Target: an HPt domain-containing protein from Gammaproteobacteria, possibly a single domain of it: MMESSEQRIAALFKSYRDDLPVRIHDLESKWEELKRGWNLPCAAEFDIACHNIAGSAPTFDLPEIGEAARVVERDIKALINGEADFNSAKVNEIDVKMHALRNSLKSSLG

Starting antibody Fv, with heavy chain (HC) and light chain (LC) each numbered sequentially: VH: EVQLVESGGGLVQPGGSLRLSCAASGFTFSDNTMHWVRQAPGKGLEWVGLILTDYGATIYDPKFQDRATISADNSKNTAYLQMNSLRAEDTAVYYCARQEYWAILYWGQGTLVTVSS VL: DIQMTQSPSSLSASVGDRVTITCRASRDIRNTLNWYQQKPGKAPKVLIYYANRLQEGVPSRFSGSGSGTDYTLTISSLQPEDFATYYCLQHRGGLRTFGQGTKVEIK

Predicted structure:
Amino acid sequence: MMESSEQRIAALFKSYRDDLPVRIHDLESKWEELKRGWNLPCAAEFDIACHNIAGSAPTFDLPEIGEAARVVERDIKALINGEADFNSAKVNEIDVKMHALRNSLKSSLG
Amino acid sequence: EVQLVESGGGLVQPGGSLRLSCAASGFTFSDNTMHWVRQAPGKGLEWVGLILTDYGATIYDPKFQDRATISADNSKNTAYLQMNSLRAEDTAVYYCARQEYWAILYWGQGTLVTVSS
Amino acid sequence: DIQMTQSPSSLSASVGDRVTITCRASRDIRNTLNWYQQKPGKAPKVLIYYANRLQEGVPSRFSGSGSGTDYTLTISSLQPEDFATYYCLQHRGGLRTFGQGTKVEIK
Repeated sequence: MMESSEQRIAALFKSYRDDLPVRIHDLESKWEELKRGWNLPCAAEFDIACHNIAGSAPTFDLPEIGEAARVVERDIKALINGEADFNSAKVNEIDVKMHALRNSLKSSLG
Repeated sequence: EVQLVESGGGLVQPGGSLRLSCAASGFTFSDNTMHWVRQAPGKGLEWVGLILTDYGATIYDPKFQDRATISADNSKNTAYLQMNSLRAEDTAVYYCARQEYWAILYWGQGTLVTVSS
Repeated sequence: DIQMTQSPSSLSASVGDRVTITCRASRDIRNTLNWYQQKPGKAPKVLIYYANRLQEGVPSRFSGSGSGTDYTLTISSLQPEDFATYYCLQHRGGLRTFGQGTKVEIK
């Protein structure tokens, strides 16, 4: 039994899109942990998760999700590198960007 | 510093097979999209395919789908390209490359494969 | 599959000239287009991503424009180091397709 190239690509796209809500939920959970207490191990995991969504989503025709993830990733990298401070103003900025990421998922998949 | 080093090129007879390696350093390999791109002498760039190293999925140009396999070993920070049923027109420099966000950004120096009897 | 038609195949220009290179897709690619520069014996280098965004470290004389099926790379004032071959790459829908390339020669 042979799948056409088109059928195989369509199946990959569906699998990726089905996985995204879980990946974004996990990202949101990591963000809640960081808000309770900044720590580099969790921040590094958060950064990697953002990077993977930002890099892969355009490949699966979801550029808005990719851009929303990249915007969050930039802020987390700045905190990890000591280029910004982890304070209530930065938390609020990242909260807004995390909500934008969630909303991009709804608008892209809904 | 991000580095990608291809190896495994050389002379192969028509109908033969090759396995190219792409050793990566300076970044976390398991979180990336890796590409293979080739260029025949004096010709343009031709995309072969990609692997999403964390997700494990592969996508190929249909031209290569039946005879190319891209894989990765995250424990060795290495991506691979296996190609079978080689023909003279498969003679090319083969690049591996790492995608960053929207662009194929970091490239190896390439490894030459010559298919000749 | 999306076909990419890049033109011209080659051109000659003088230092200081404005150079334009075009790529046309067989269907709408929604700005999923990058521009690459390649010098002889070297790997390609990205100049522009997502149709019009300048890659970090690339001189501002490079710019991208276009939408839908038609895209343009512009070099506003050609420099001696811009002698190279230029490629567009579309990346909509999981597949990638390079244009045929444009060789830019300095007079």

All structures here are computed, and every change in binding reflects a model's assessment of the predicted interface rather than a measurement.

## Mutant 1

Problem: How does LC R53V affect the starting design?

Solution: It is predicted to be harmless. LC Arg53 forms a salt bridge with target Glu67, whereas valine makes no steady contact, so that charge pair appears dispensable. With nothing gained, the start remains the working design.

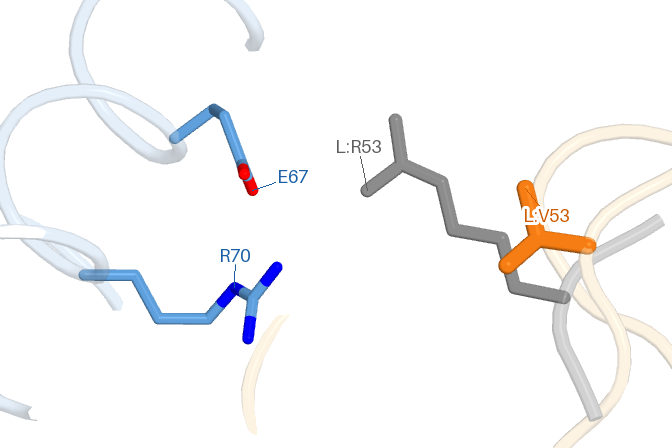
LC R53V near target Glu67 and Arg70, with the old side chain gray, the new one orange and target residues blue. Each close-up shows one of several predicted models, with close polar atoms joined by dashes; the description keeps to bonds found in a majority of the models.

## Mutant 2

Problem: What comes of HC I59V + Y101R?

Solution: The mutant ranks worse and is dropped. HC Ile59 rests against target Leu12, while HC Tyr101 lies on target His51, Ala54 and Arg70 and hydrogen-bonds to Glu73. The mutant has no reliably modelled placement, so lost packing and repulsion from target Arg70 are only possible explanations.

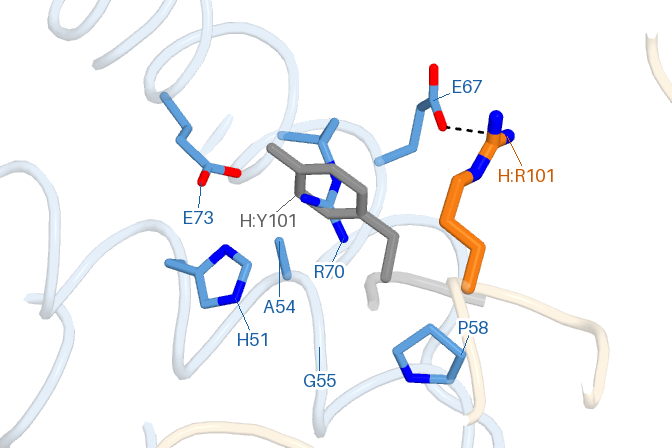
HC Y101R with target His51, Ala54, Arg70 and Glu73.

## Mutant 3

Problem: How does HC D54E + Y55L fare?

Solution: It ranks higher and becomes the working design. In CDR-H2, HC Glu54 keeps the aspartate's hydrogen bond to target Asn52 and adds packing there, though the salt bridge to target Arg23 is absent. HC Leu55 trades tyrosine's contacts with target Ser15, Tyr16 and Asp19 for packing on Phe60. Nonpolar contact may suit this patch, but neither replacement is tested alone.

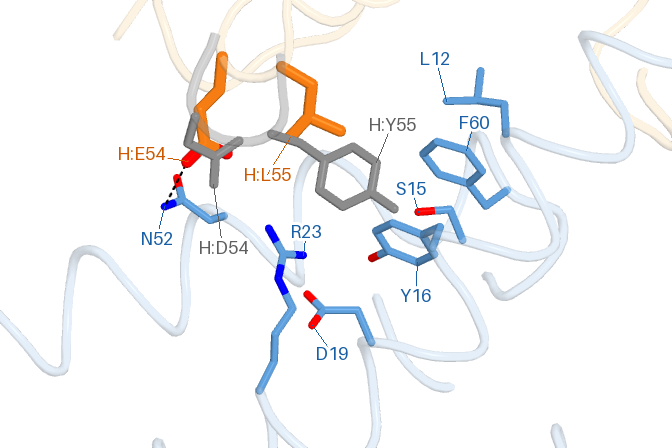
HC D54E + Y55L with target Tyr16, Arg23, Asn52 and Phe60.

## Mutant 4

Problem: What about HC Y101F + W102M + LC T32L?

Solution: This combination is predicted to be helpful and is kept. In CDR-H3, HC Tyr101 by now only grazes the target, whereas phenylalanine settles on target Pro58, Gly66, Glu67 and Arg70. HC Met102 retains tryptophan's contact with target Pro63 and adds Pro58. LC Leu32 packs against target Asp61, which threonine hardly reaches. Together they probably cover this proline-bearing surface more snugly.

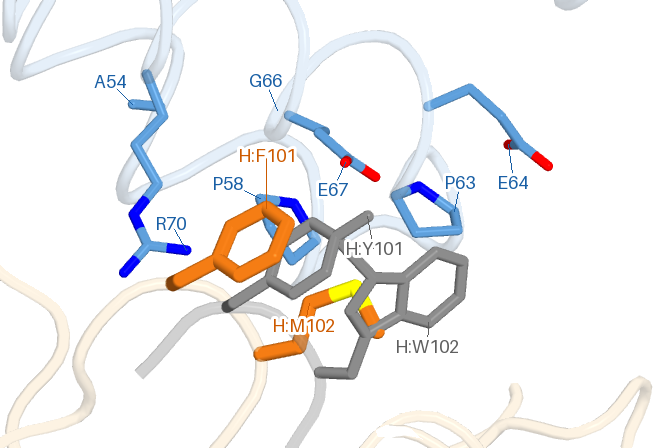
HC Y101F + W102M with target Pro58, Pro63, Gly66, Glu67 and Arg70.

## Mutant 5

Problem: What does HC D31N + T33V do in CDR-H1?

Solution: A stronger binder is expected, and both replacements carry forward. HC Asn31 preserves the backbone hydrogen bond to target His51 and gains a hydrogen bond to Asn52, plausibly because an amide can donate as well as accept. HC Val33 gives up threonine's hydrogen bond to target Thr59, a loss the pair evidently tolerates.

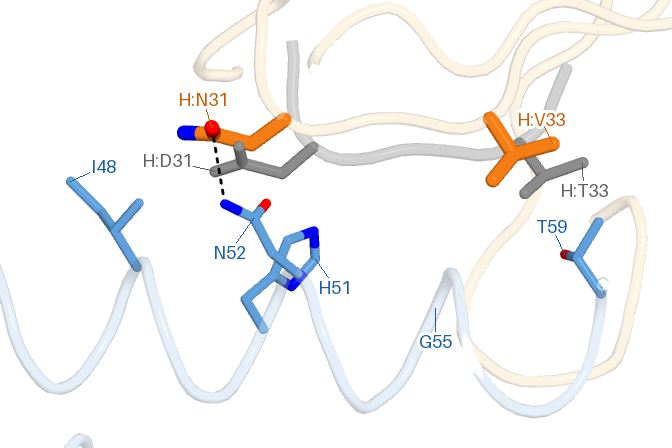
HC D31N + T33V with target His51, Asn52, Gly55 and Thr59.

## Mutant 6

Problem: What is the effect of HC I59K?

Solution: It ranks far lower and is discarded. HC Ile59 nestles against target Ile9 and Leu12, and with lysine the complex cannot be modelled with confidence. The likely cause is that a flexible, charged side chain is a poor partner for this hydrophobic patch.

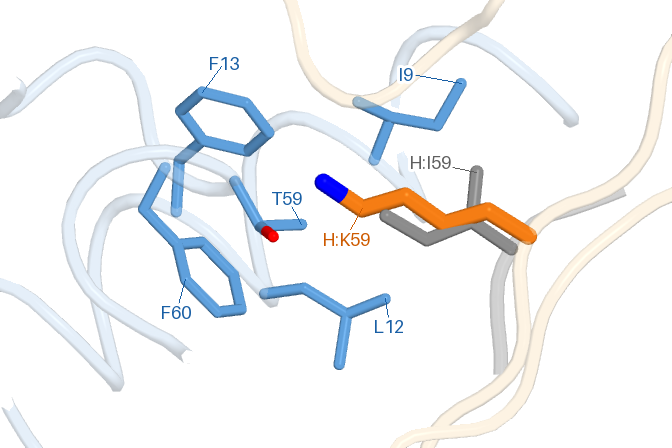
HC I59K with target Ile9, Leu12, Phe13 and Phe60.

## Mutant 7

Problem: Where does HC E54N + LC R92N + L95V land?

Solution: It is expected to be a much weaker binder, so the working design stands. HC Glu54 now pairs with target Arg23 and hydrogen-bonds to Asn52, but the shorter, neutral asparagine scarcely reaches either. LC Val95 loses most of leucine's contact with target Ile9, while LC position 92 only brushes target Asp61 either way. Both the lost charge and the lost packing could contribute.

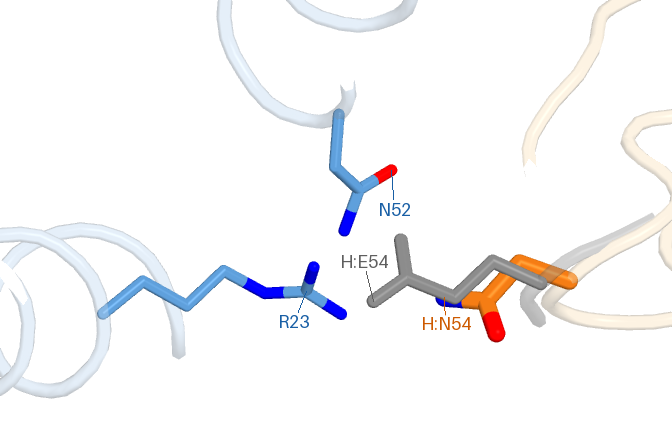
HC E54N with target Arg23 and Asn52.

## Mutant 8

Problem: How does HC E100D + LC N31K + H91F compare?

Solution: Its rank is essentially unchanged, and it is not adopted. HC Asp100 gains a salt bridge to target Arg70 but sits near the like-charged Glu73, which may cancel the benefit. LC position 31 has no steady contact before or after, and LC position 91 remains marginal.

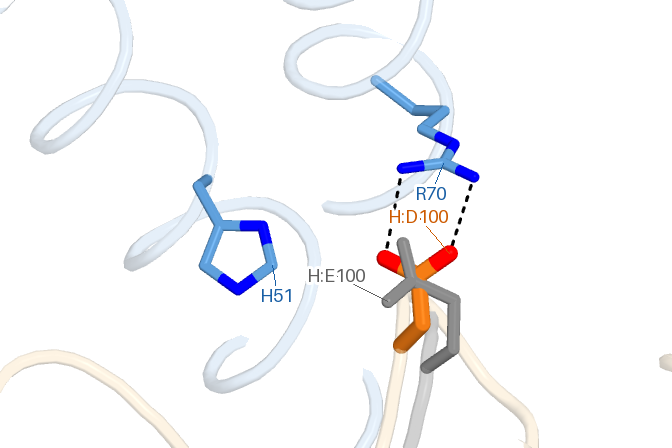
HC E100D with target His51 and Arg70.

## Mutant 9

Problem: What follows from HC Q99H + LC L95F?

Solution: The pair is predicted to be very harmful and is set aside. HC Gln99 hydrogen-bonds to target Thr59, which histidine only skims. LC Phe95 still meets target Ile9, as leucine does. HC Leu52 also loses contact with target Ser56 and Thr59, suggesting that one or both rings disturb the surrounding fit.

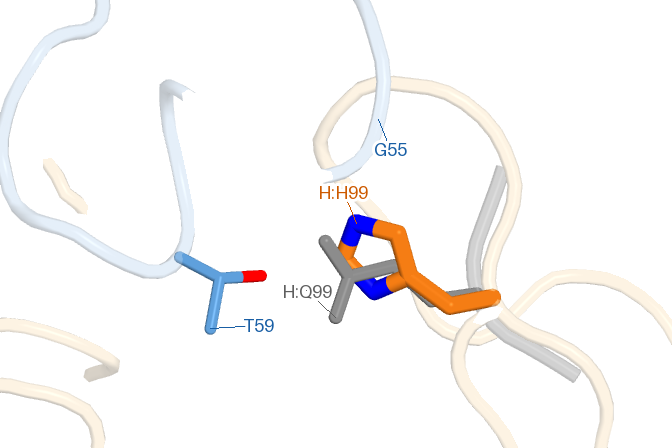
HC Q99H with target Gly55 and Thr59.

## Mutant 10

Problem: How does HC N31S + V33I + L52I perform?

Solution: It ranks better and takes over as the working design. HC Ser31 keeps the hydrogen bonds to target His51 and Asn52. HC Ile33 packs on target Gly55, which valine hardly reaches; the extra carbon may fill space above the glycine. HC Ile52 holds target Phe60 but releases Ser56 and Thr59, and HC Glu100 gains a salt bridge to target Arg70. Credit belongs to the combination.

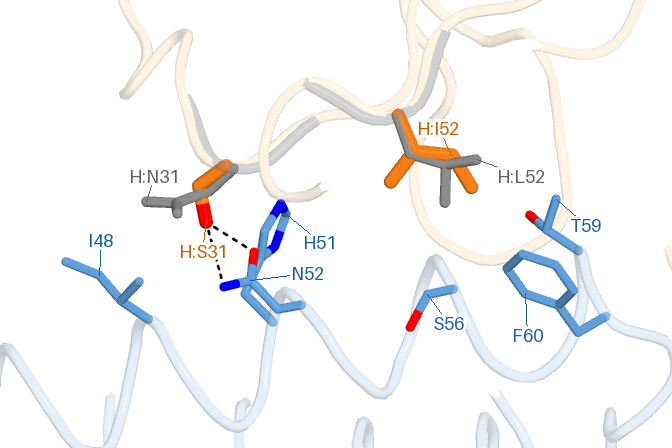
HC N31S + L52I with target His51, Asn52, Ser56 and Phe60.

## Mutant 11

Problem: What happens with HC L50Y + L55S + F101M?

Solution: The mutant ranks much worse and is not kept. HC Phe101 spreads across target Ala54, Pro58, Gly66, Glu67 and Arg70, while HC Leu50 and Leu55 lightly touch target Thr59 and Tyr16, respectively. No dependable arrangement emerges for the mutant. Losing the flat ring may matter, as may crowding from HC Tyr50 or the small, polar HC Ser55.

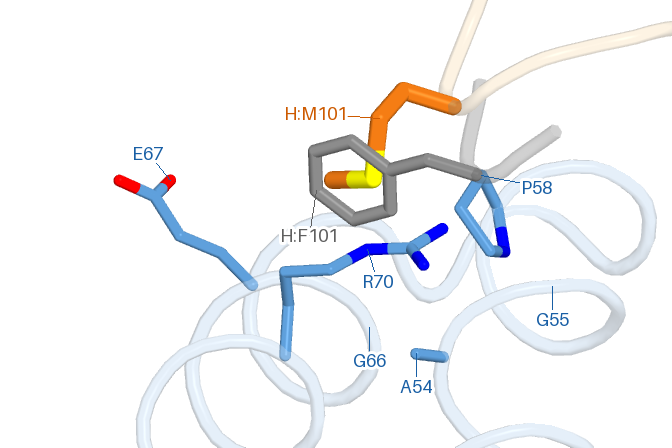
HC F101M with target Ala54, Pro58, Gly66, Glu67 and Arg70.

## Mutant 12

Problem: What is predicted for HC S31N + E100D + LC H91F?

Solution: The set appears harmless but offers no gain, so the working design stays. HC Asn31 makes serine's hydrogen bonds and adds packing on target Ile48 and Asn52. HC Asp100 pairs with target Arg70 just as glutamate does, and LC position 91 stays peripheral. These alternatives seem broadly interchangeable.

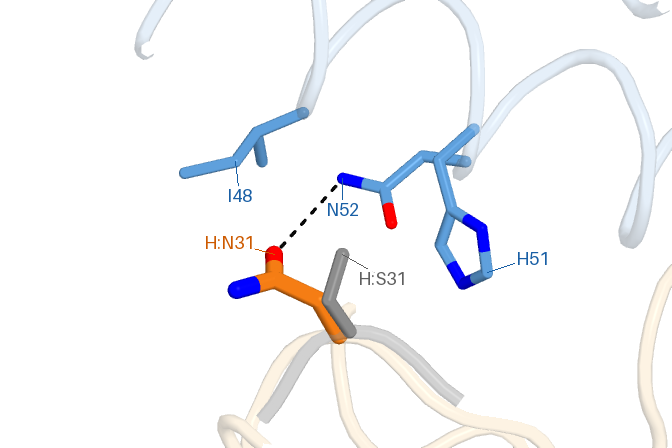
HC S31N with target Ile48, His51 and Asn52.

## Mutant 13

Problem: How does HC E54D + LC Y50M + R96L turn out?

Solution: Much weaker binding is expected, and the mutant is dropped. HC Asp54 reproduces glutamate's contacts with target Arg23 and Asn52. LC Met50 largely loses tyrosine's packing on target Pro63, and LC Leu96 loses arginine's faint contact with target Thr59. HC Ile33 and Glu100 also lose their contacts with target Gly55 and Arg70. Aromatic rings pack well on proline, making LC Y50M a plausible but unproven cause.

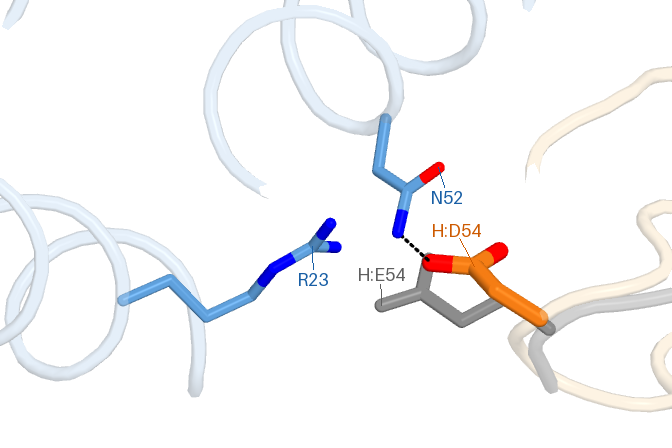
HC E54D with target Arg23 and Asn52.

## Mutant 14

Problem: What results from HC S31F + LC R92D + G93R?

Solution: It ranks far below the working design, which is retained. HC Phe31 exchanges the hydrogen bonds to target His51 and Asn52 for packing on Asn52 and Ser56, and HC Glu54 loses its bonds to target Arg23 and Asn52. LC Asp92 brings negative charge beside target Asp61, while LC Arg93 keeps glycine's backbone bond to that residue. Disrupted polar contacts and repulsion may both count.

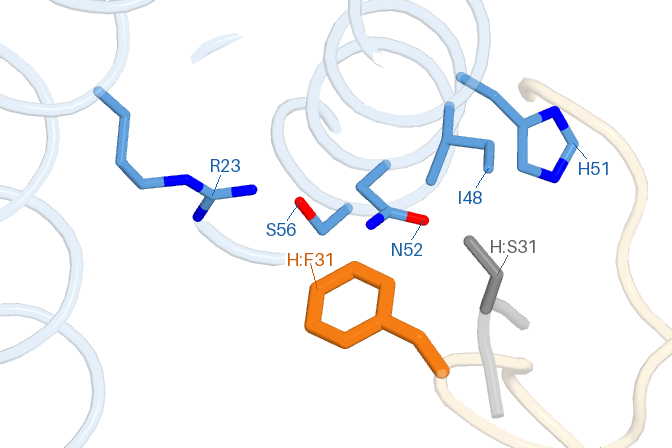
HC S31F with target Arg23, His51, Asn52 and Ser56.

## Mutant 15

Problem: What does HC F29V do on its own?

Solution: It is predicted to be helpful and joins the working design. Neither side chain steadily touches the target, so any effect is presumably indirect, perhaps through the shape of CDR-H1. HC Asn32 and LC Tyr49 gain hydrogen bonds to target His51 and Arg70, respectively. However, the hydrogen bonds to target Asn52 and the salt bridge to Arg70 disappear, so contacts alone do not explain the gain.

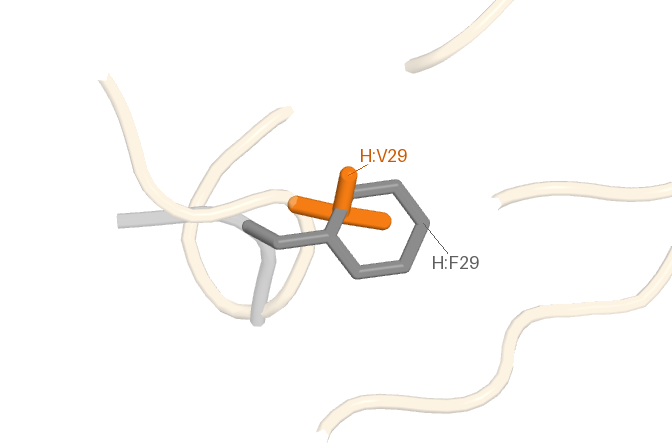
HC F29V, with no target residue close enough to be drawn.

## Mutant 16

Problem: How does HC I59V + R98F + LC Y49L rank?

Solution: It ranks lower and is not adopted. HC Val59 keeps target Ile9 but loses Leu12. The framework replacement LC Y49L removes the hydrogen bond to target Arg70, and HC Phe98 loses arginine's slight contact with target His51. Any of these losses could be responsible.

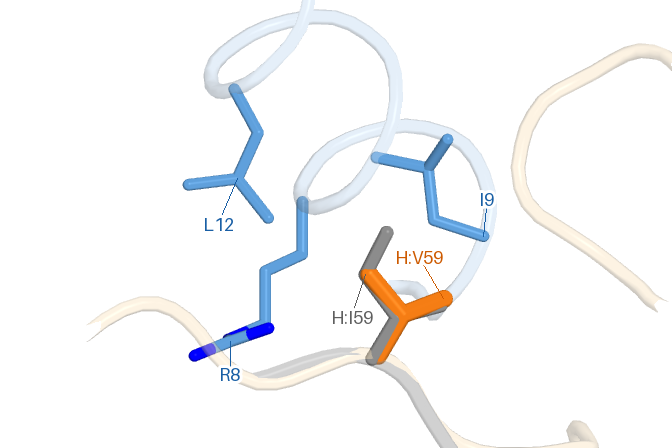
HC I59V with target Arg8, Ile9 and Leu12.

## The final design

Mutant 15 is the best overall and ranks far higher than the start, with a confidently predicted interface. It carries HC F29V + D31S + T33I + L52I + D54E + Y55L + Y101F + W102M + LC T32L.

Final sequence: VH: EVQLVESGGGLVQPGGSLRLSCAASGFTVSSNIMHWVRQAPGKGLEWVGLIITELGATIYDPKFQDRATISADNSKNTAYLQMNSLRAEDTAVYYCARQEFMAILYWGQGTLVTVSS VL: DIQMTQSPSSLSASVGDRVTITCRASRDIRNLLNWYQQKPGKAPKVLIYYANRLQEGVPSRFSGSGSGTDYTLTISSLQPEDFATYYCLQHRGGLRTFGQGTKVEIK

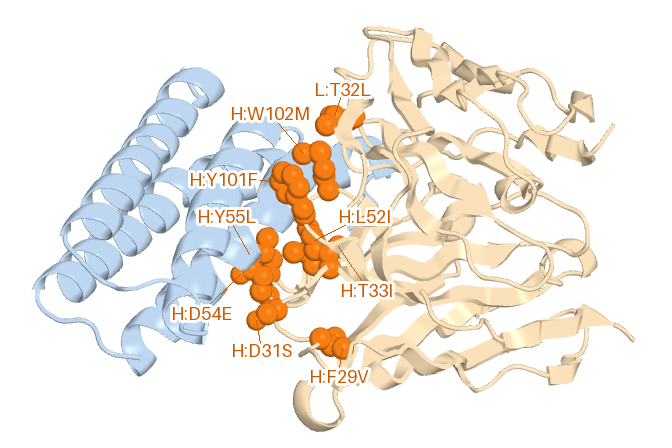
The whole final complex, with the target pale blue, the binder pale orange and side chains that differ from the start as orange spheres.

## What this target wants

The predictions favor nonpolar packing along the target's helices: aliphatic HC Ile59 and LC Leu95 on the Ile9 and Leu12 patch, HC Ile52 on Phe60, HC Leu55 on Tyr16 and HC Ile33 over Gly55. The target surface from Pro58 to Arg70 suits the rings of HC Phe101 and LC Tyr50, alongside HC Met102 and LC Leu32.

The favored polar partners are serine or asparagine at HC 31 near target His51, glutamate at HC 54 facing target Arg23, and HC Gln99 bonding to target Gly55 and Thr59. Away from the contact surface, valine is preferred to phenylalanine at HC 29. Salt bridges are not automatically valuable, since the one from LC Arg53 appears expendable.

The clearest thing to avoid is lysine at HC 59. Evidence from combined replacements also cautions against shortening HC Ile59, neutralizing HC Glu54, resizing LC Leu95, removing the rings at HC 101 or LC 49 and 50, placing rings at HC 31 or 99, and putting an acid beside target Asp61.